Interviewer: The target is a MerR family DNA-binding transcriptional regulator from Tsukamurella, possibly just one domain of it.

Target sequence: MNADTSVIVKPELQMRDLCARTGATPRMIRHYEATGILAPDRGANGYRVFTEDDVRTVSDARCLIEAGLSAAETADLVGIVCGEAPATPEEVESALARIKDRRTVLDARIRELNAARRKLDELRDYVVDNR

Starting nanobody binder, numbered sequentially along the chain: QVQLQESGGGLVQAGGSLRLSCAASGSVSSRSKMGWYRQAPGKQREFVAISGSRGTLYAGSVKGRFTISRDNAKNTVYLQMNSLEPEDTAVYYCNVAYFRSSYWGQGTQVTVSA

In silico complex, binder last:
């Protein structure tokens, strides 16, 4: 945080800027608005304006959605992680339960992938032995 | 944008009750957290209570005496303050928080006389 005597103005970002910064498409950004992940203001020309906080929110939301959370689950979790207001015990418990369920699904997938790797090892050994 | 209008403050004797209200105008998501903070003379603003997307949280000093409730249809949060003590004297501020956005009311004075 810089504290010099210059005017400190948070830059307003346009859709193009937000997309370039985050790798999100305009369609993804509109979907995040529709699902409550973002709540941008409108500028004088009627177009959406975004902030640096929105950049971080979009980046966090993409990561969570790629991990298999729904948009609603993502909005709740980002609010706990990125929000300034205190989280309630119920919010914390809900978030931890969702993370646990998602981890369980990922652990099952890891077991499947390891089994596939083992089958490849067996095939390799067979090929080597029948040379 | 969100604008907040607090009401219900005033002067009350120790042991008495007051009910604060805060109505939000504009677009307020049901995922927003609505809450109350207070600032006594010479002290920093402190947390009182919050109604989250799920559940509530209270500061230890008010738990059991204060109750926060919320009417999402009216975008209004309430603070029922019972068993008031002189130490509860402060300006009470309504807060609405949504992700990184935070909005504050102008504050309402609560004065508890001995």
């Amino acid at each position: 945080m810089n504290a010099d005597t210059s005017v400190i103005v948070k830059p307003e970002l346009q859709m193009r800027d937000l997309c370039a910064r985050t790798g999100a498409t305009p369609r993804m950004i509109r979907h995040y608005e529709a699902t409550g992940i973002l709540a941008p203001d409108r500028g004088a020309n009627g177009y959406r304006v975004f902030t640096e906080d929105d950049v971080r929110t979009v980046s966090d939301a993409r990561c969570l959605i790629e991990a298999g959370l729904s948009a609603a689950e993502t909005a709740d979790l980002v609010g706990i992680v990125c929000g300034e207001a205190p989280a309630t015990p119920e919010e914390v418990e809900s978030a931890l339960a969702r993370i646990k369920d998602r981890r369980t699904v990922l652990d099952a997938r890891i077991r499947e992938l390891n089994a596939a790797r083992r089958k490849l090892d067996e095939l390799r050994d067979y090929v080597v032995d029948n040379r | 944008q969100v604008q907040l209008q607090e009401s219900g403050g005033g002067l009350v004797q120790a042991g008495g009750s007051l009910r604060l209200s805060c109505a939000a105008s504009g677009s307020v998501s049901s995922r927003s957290k609505m809450g109350w903070y207070r600032q006594a003379p010479g002290k920093q603003r402190e947390f009182v209570a919050i109604s989250g997307s799920r559940g509530t949280l209270y500061a230890g000093s008010v738990k059991g005496r204060f109750t926060i409730s919320r009417d999402n249809a009216k975008n209004t949060v309430y603070l029922q303050m019972n068993s008031l003590e002189p130490e509860d004297t402060a300006v009470y501020y309504c807060n609405v928080a949504y992700f990184r956005s935070s909005y504050w009311g102008q504050g309402t004075q609560v004065t508890v006389s001995a």

Designer: Every structure and binding outcome here is a prediction from modeled complexes, with nothing measured.

Interviewer: The first step is L57V, in the binder's CDR2. What is the predicted verdict: tighter, looser, or the same binding?

Designer: Looser. The binder's L57 rests against T88 in a target loop, and with valine the complex cannot be modeled confidently. Valine is also hydrophobic but is shorter, so it may fail to reach T88. The starting design remains the best so far.

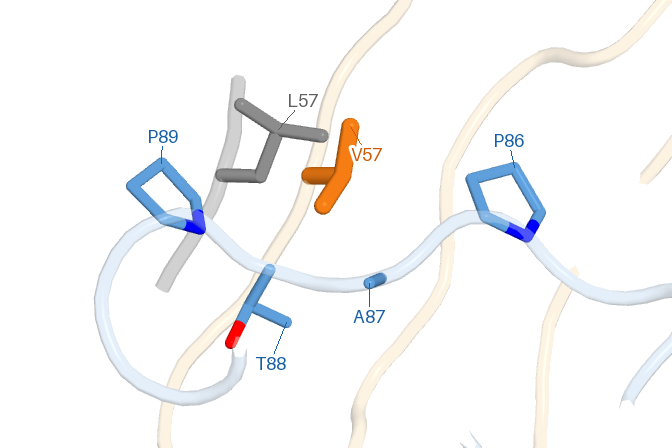
L57V beside target P86, A87, T88 and P89, with the old side chain gray, the new one orange and the target's residues blue. Dashes in these pictures mark polar contacts in a single prediction; the discussion ignores those that don't recur across predictions.

Interviewer: Next come L57K, and A97G and S101G in CDR3. Is predicted binding increased, decreased, or unchanged?

Designer: Greatly decreased, with no reliable placement of the binder. L57 had its contact with target T88, A97 only grazed target A85, and S101 had no steady partner. Lysine puts a charge at a packing position, and glycines may make CDR3 floppier, but these effects cannot be separated. We keep none of the edits.

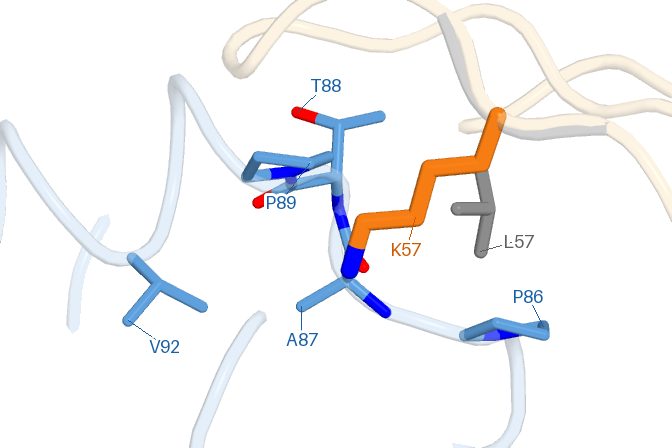
L57K near target P86, T88 and P89, with the variant laid onto the earlier design's pose.

Interviewer: True or false: I50T, in CDR2, is predicted to cost the binder some binding.

Designer: True, a great deal. The binder's I50 lies against target A85, whereas the threonine variant finds no convincing pose. A smaller, more polar side chain probably covers that alanine's methyl group poorly. Isoleucine stays.

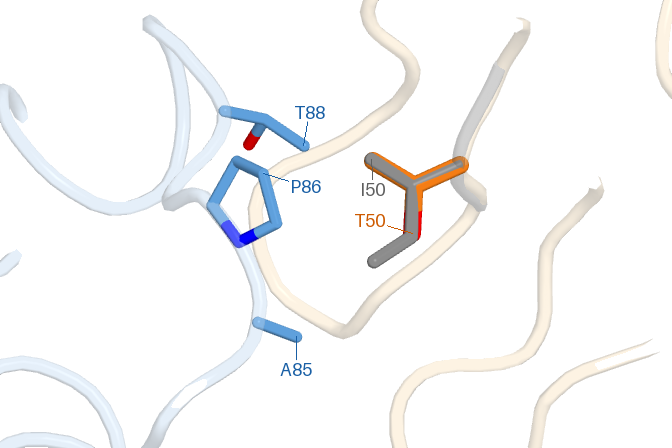
I50T with target A85, P86 and T88, overlaid on the earlier pose.

Interviewer: What do I50R, S53K and R54Q, all in CDR2, do to the modeled interaction?

Designer: They loosen it severely, and the pose becomes uncertain. Beforehand, I50 touched target A85, and S53 hydrogen-bonded to target E91 through both side chain and backbone. R54 lay against target E90 and S94, bonding to S94 and, through its backbone, to T88. Long cationic side chains at binder positions 50 and 53 may crowd this snug patch despite the acids nearby, though no single edit can be blamed. The starting design stands.

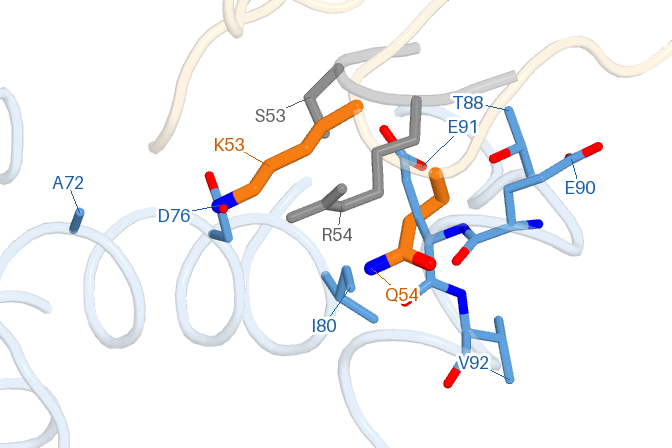
R54Q and S53K near target D76, T88, E90 and E91, superimposed on the earlier pose.

Interviewer: Give a predicted verdict on G55T, also in CDR2: tighter, looser, or the same?

Designer: Much looser. The binder's G55 only brushes target T88 and E90, yet threonine leaves the binder without a dependable pose. Such light contacts don't explain the loss. Perhaps the loop needs a backbone shape that glycine adopts easily and a branched residue resists. Glycine stays.

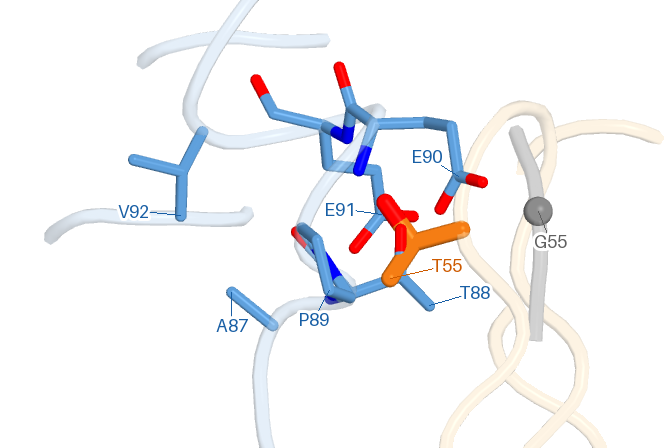
G55T near target T88, P89 and E90, shown on the earlier pose.

Interviewer: Now R54Y in CDR2, with F99S and R100Y in CDR3. Classify the predicted binding as increased, decreased, or unchanged.

Designer: Greatly increased. The binder's R100 lay against target D53 and R56, putting positive charge beside positive charge. Y100 keeps those neighbors, extends over target T57, D60, C82 and G83, and hydrogen-bonds to D60. A neutral ring with a hydroxyl seems well suited to this mix of charges and packing surface.

The binder's F99 covered target G36, I37, T57, A75, V78 and G79, while the small S99 just touches and hydrogen-bonds to T57. Next door, the binder's Y98 leaves target A39, settles against V78 and gains a bond to the A75 backbone, apparently using the vacated room.

Y54 removes another like-charge pairing, with target R98. It loses the bond to target S94 but adds bonds to D76 and, through its backbone, E91. The binder's R31 also gains packing against D76. This step cannot divide the credit, and all three edits go into the best design so far.

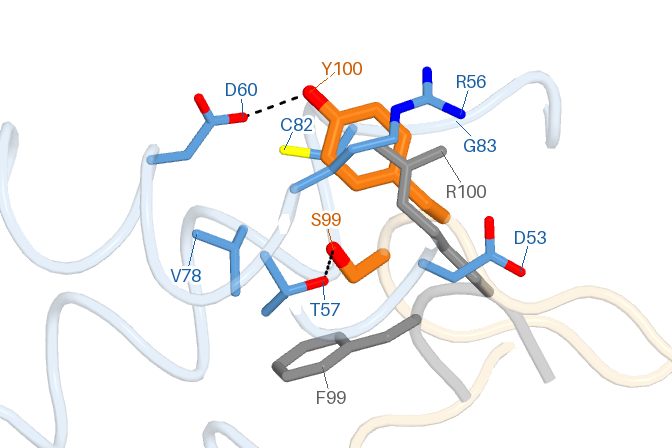
F99S and R100Y with target D53, R56, T57, D60, V78, C82 and G83.

Interviewer: True or false: adding Y98E, Y100F and S101G to that design is predicted to cost binding.

Designer: True, and the loss is large, with no trustworthy pose. The binder's Y98 lay over target I37, V78 and G79 and bonded to the backbone of G36 and A75, a role glutamate seems ill suited to. Phenylalanine lacks the hydroxyl Y100 offered target D60, while S101 only skimmed target D53. Their separate costs are unknown, and all are dropped.

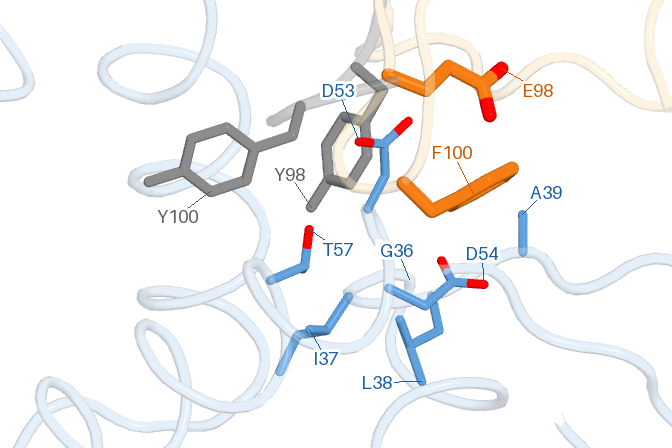
Y100F and Y98E near target G36, I37, D53 and T57, laid onto the earlier pose.

Interviewer: Say what S53Q, Y54N and S99L do to the predicted interaction.

Designer: They loosen it sharply. The binder's Q53 keeps the backbone bond to target E91 but loses serine's side-chain bond. N54 still touches target T88, E90 and E91, but gives up D76, S94 and its backbone bond to E91.

L99 trades the hydrogen bond to target T57 for packing against V78 and a backbone bond with E84. Meanwhile the binder's Y98 loses V78 and its bond to A75, and R31 loses its packing against D76. Leucine may be competing with Y98 for space, though the CDR2 losses could matter as much. The step 6 design stands.

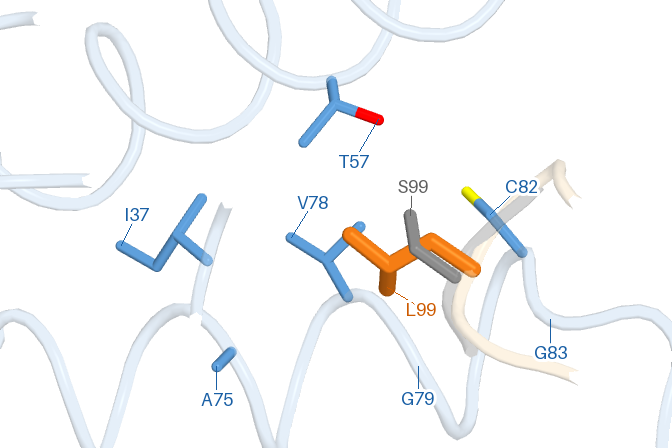
S99L among target I37, T57, A75, V78 and G79.

Interviewer: Is T56Y, in CDR2, predicted to bind tighter, looser, or the same?

Designer: Far looser. The binder's T56 sits at the fringe of target T88, P89 and E90, and the tyrosine variant has no clear docking position. The old contacts say little about why, though a large ring might disturb the loop. Threonine stays.

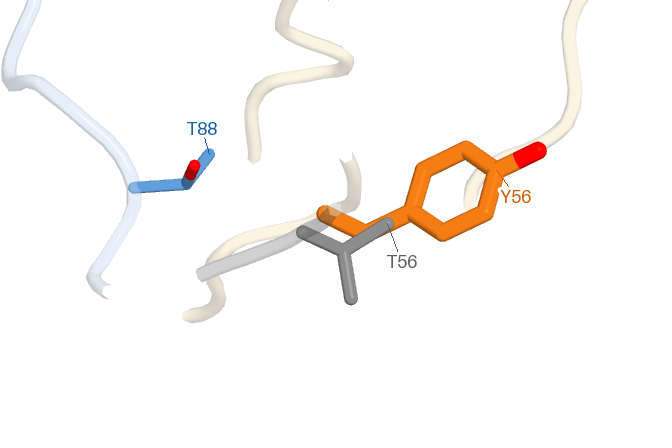
T56Y beside target T88.

Interviewer: Take Y54R, A97S and Y100R together. Is expected binding increased, decreased, or unchanged?

Designer: Decreased by a wide margin, and the pose is unresolved. The edits remove the binder tyrosines that reached target D76 and D60, and add a hydroxyl where A97 lightly touched target A85. The returning arginines could restore repulsion from target R98 and R56, but their shares are unclear. We discard the set.

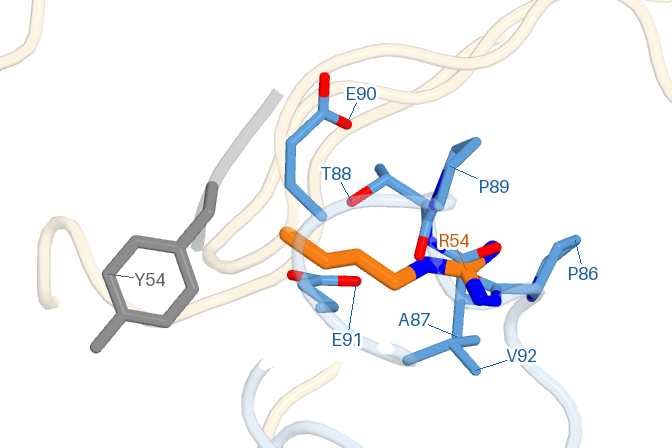
Y54R near target T88, E90 and E91, placed on the earlier pose.

Interviewer: True or false: Y98D alone is expected to weaken binding.

Designer: True, greatly, and no credible pose emerges. The binder's Y98 covers the largely nonpolar patch at target I37, V78 and G79. Aspartate is short and charged, so it probably cannot cover that surface or replace the bonds to the G36 and A75 backbone. That fits the variant containing glutamate here too. Tyrosine stays.

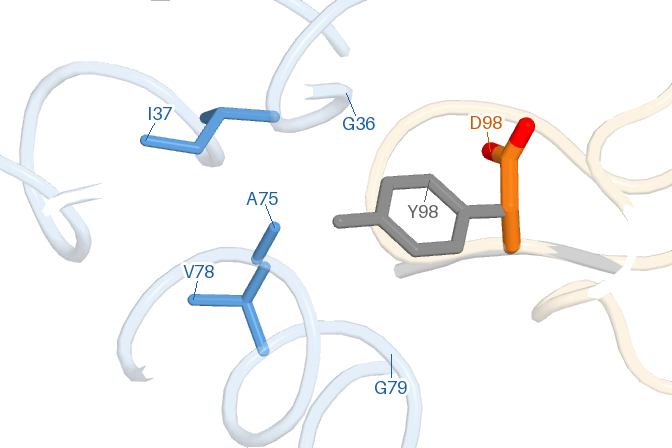
Y98D with target G36, I37, A75, V78 and G79, overlaid on the earlier pose.

Interviewer: What does Y100R by itself do to the modeled interaction?

Designer: It loosens it drastically, leaving the binder's placement in doubt. This isolates one part of step 6 and shows that the design depends on Y100. Target D53 and D60 might seem to invite arginine, but R56 sits beside them. The ring's broad packing and its bond to D60 appear to be worth more than a positive charge, so Y100 stays.

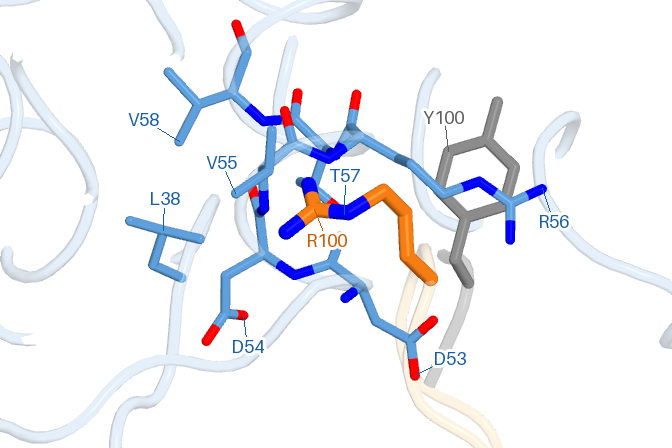
Y100R near target D53, R56 and T57, shown on the earlier pose.

Interviewer: And the predicted verdict on S99F: tighter, looser, or the same?

Designer: Much looser, with no settled pose. The edit removes the binder serine's hydrogen bond to target T57. Phenylalanine fitted here in the starting design, so context seems to matter. With Y100 present and Y98 against target V78, another ring may have no room, which would also fit the leucine variant. Serine stays.

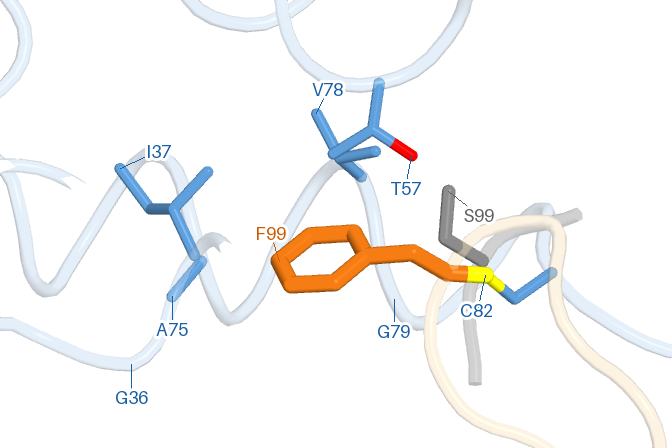
S99F among target I37, T57, V78 and G79, superimposed on the earlier pose.

Interviewer: Classify the predicted effect of S53Y, G55L and Y100H: increased, decreased, or unchanged binding?

Designer: Strongly decreased, and the modeled arrangement is unreliable. Bulky residues replace the binder's S53, which bonded to target E91, and G55, where threonine already fared badly. Histidine is shorter than Y100 and may not span target D53 to G83 or reach D60. Any of these could contribute, and none is kept.

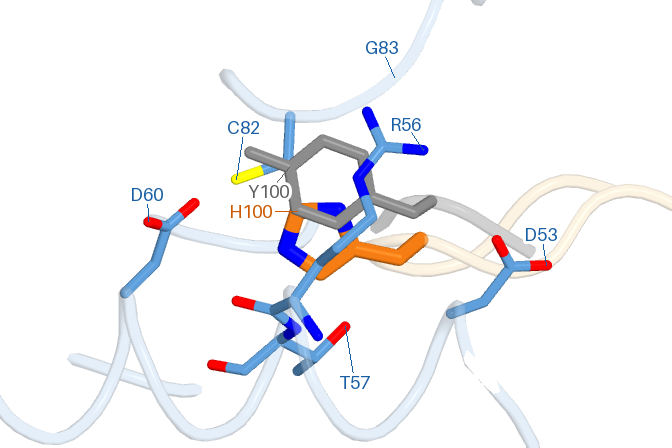
Y100H with target D53, R56, T57, D60, C82 and G83, laid onto the earlier pose.

Interviewer: True or false: Y98W is predicted to cost some binding.

Designer: False; predicted binding stays about the same, though the contacts shift. The binder's W98 lies against target A39, giving up tyrosine's bonds to G36 and A75 and its packing over I37, V78 and G79. The binder's S99 switches its bond from target T57 to the I37 backbone, S27 gains a backbone bond to target D41, and R31 loses packing against D76. The gains seem to offset the losses. Without an improvement, the best design so far keeps Y98.

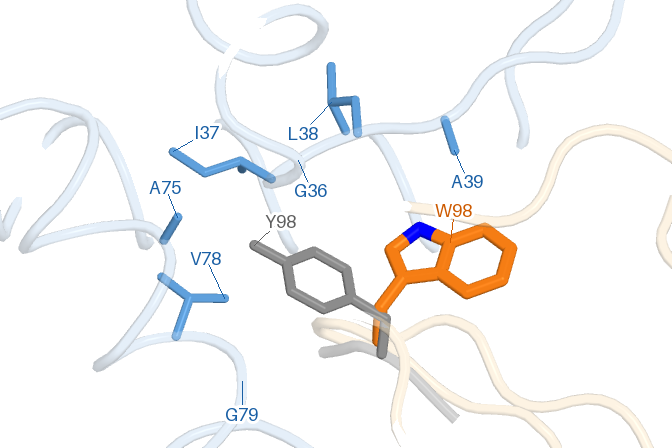
Y98W with target G36, I37, A39, A75, V78 and G79.

Interviewer: What do R31F in CDR1, Y98W and Y100D together do to the predicted interaction?

Designer: They loosen it greatly, and no firm pose remains. The binder's R31 bonded to the target T35 backbone and lay against A75 and D76; phenylalanine offers neither its charge nor its hydrogen bonding. D100 would put an acid near target D53 and D60. Since W98 was tolerated alone, suspicion falls on the other edits or the combination. All are dropped.

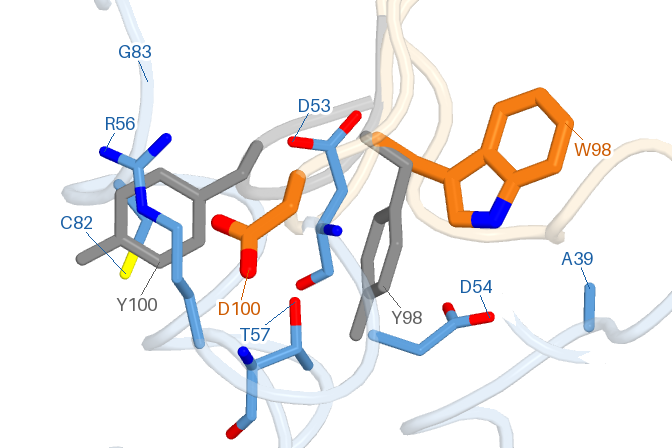
Y100D and Y98W near target A39, D53, R56 and T57, placed on the earlier pose.

Interviewer: Give a predicted verdict on Y98F: tighter, looser, or the same?

Designer: Looser. Without the hydroxyl, the binder's ring loses its bonds to the target G36 and A75 backbone and moves from I37, V78 and G79 to A39. The binder's R31 also loses packing against target D76. Tryptophan made a similar move but came with new bonds elsewhere, which phenylalanine does not. The hydroxyl probably holds tyrosine in its patch, and Y98 stays.

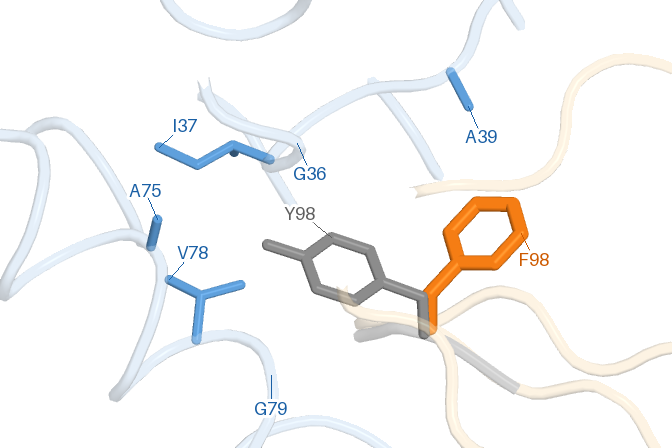
Y98F with target G36, I37, A39, A75 and V78.

Interviewer: Classify predicted binding after Y54Q as increased, decreased, or unchanged.

Designer: Increased. The binder's Q54 keeps the backbone bond to target T88 and gains a hydrogen bond to S94, while giving up tyrosine's packing and its bonds to D76 and E91. The binder's K33 gains a bond to the target A85 backbone. A flexible, neutral amide may reach S94 as arginine did, without repelling target R98, although the contacts only partly explain the gain. Glutamine also appeared in step 4, so that loss likely came from its companions or the different background. We keep Q54.

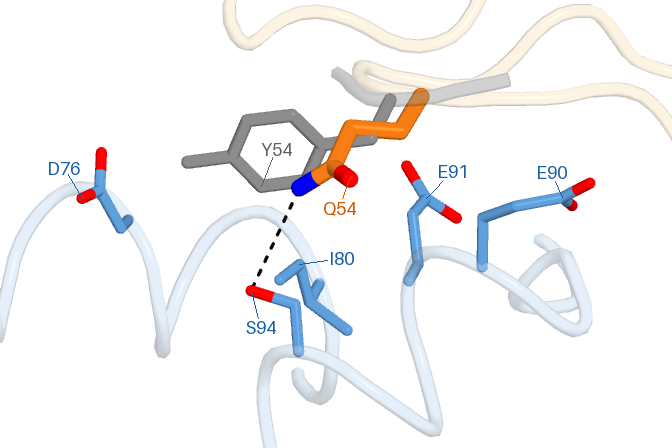
Y54Q with target D76, I80, E90, E91 and S94.

Interviewer: Which design is best overall?

Designer: This one, carrying R54Q, F99S and R100Y relative to the start. It is predicted to bind far better, with a confidently modeled interface.

Final sequence: QVQLQESGGGLVQAGGSLRLSCAASGSVSSRSKMGWYRQAPGKQREFVAISGSQGTLYAGSVKGRFTISRDNAKNTVYLQMNSLEPEDTAVYYCNVAYSYSSYWGQGTQVTVSA

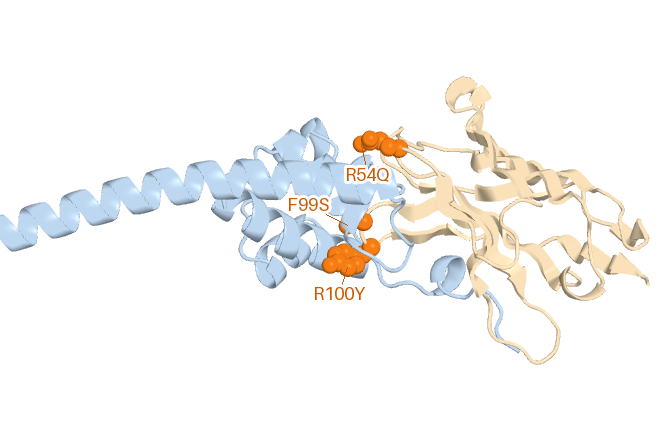
The whole final complex, with the target pale blue, the binder pale orange and the side chains that differ from the start as orange spheres.

Interviewer: What does this target want from a binder?

Designer: In CDR3, the predictions favor a small polar residue between two aromatic rings. The binder's Y100 spans target D53, R56, T57, D60, C82 and G83 and bonds to D60. S99 bonds to target T57 and seems to leave room for Y98, which covers I37, V78 and G79 and bonds to the target backbone. Tryptophan is a comparable alternative at binder position 98.

In CDR2, they favor S53 facing target E91, neutral Q54 reaching S94, and hydrophobic I50 and L57 along the loop from A85 to T88. The binder's R31 and K33 form salt bridges with target D76 and E91, and framework F47 rests against P86, though none of these was changed alone.

The predictions argue against acid at binder position 98, arginine at 100, a bulky 99 between the tyrosines, smaller residues at 50 and 57, and added bulk at 55 and 56. Positive charge appears most useful where it meets a target acid with no target arginine close by.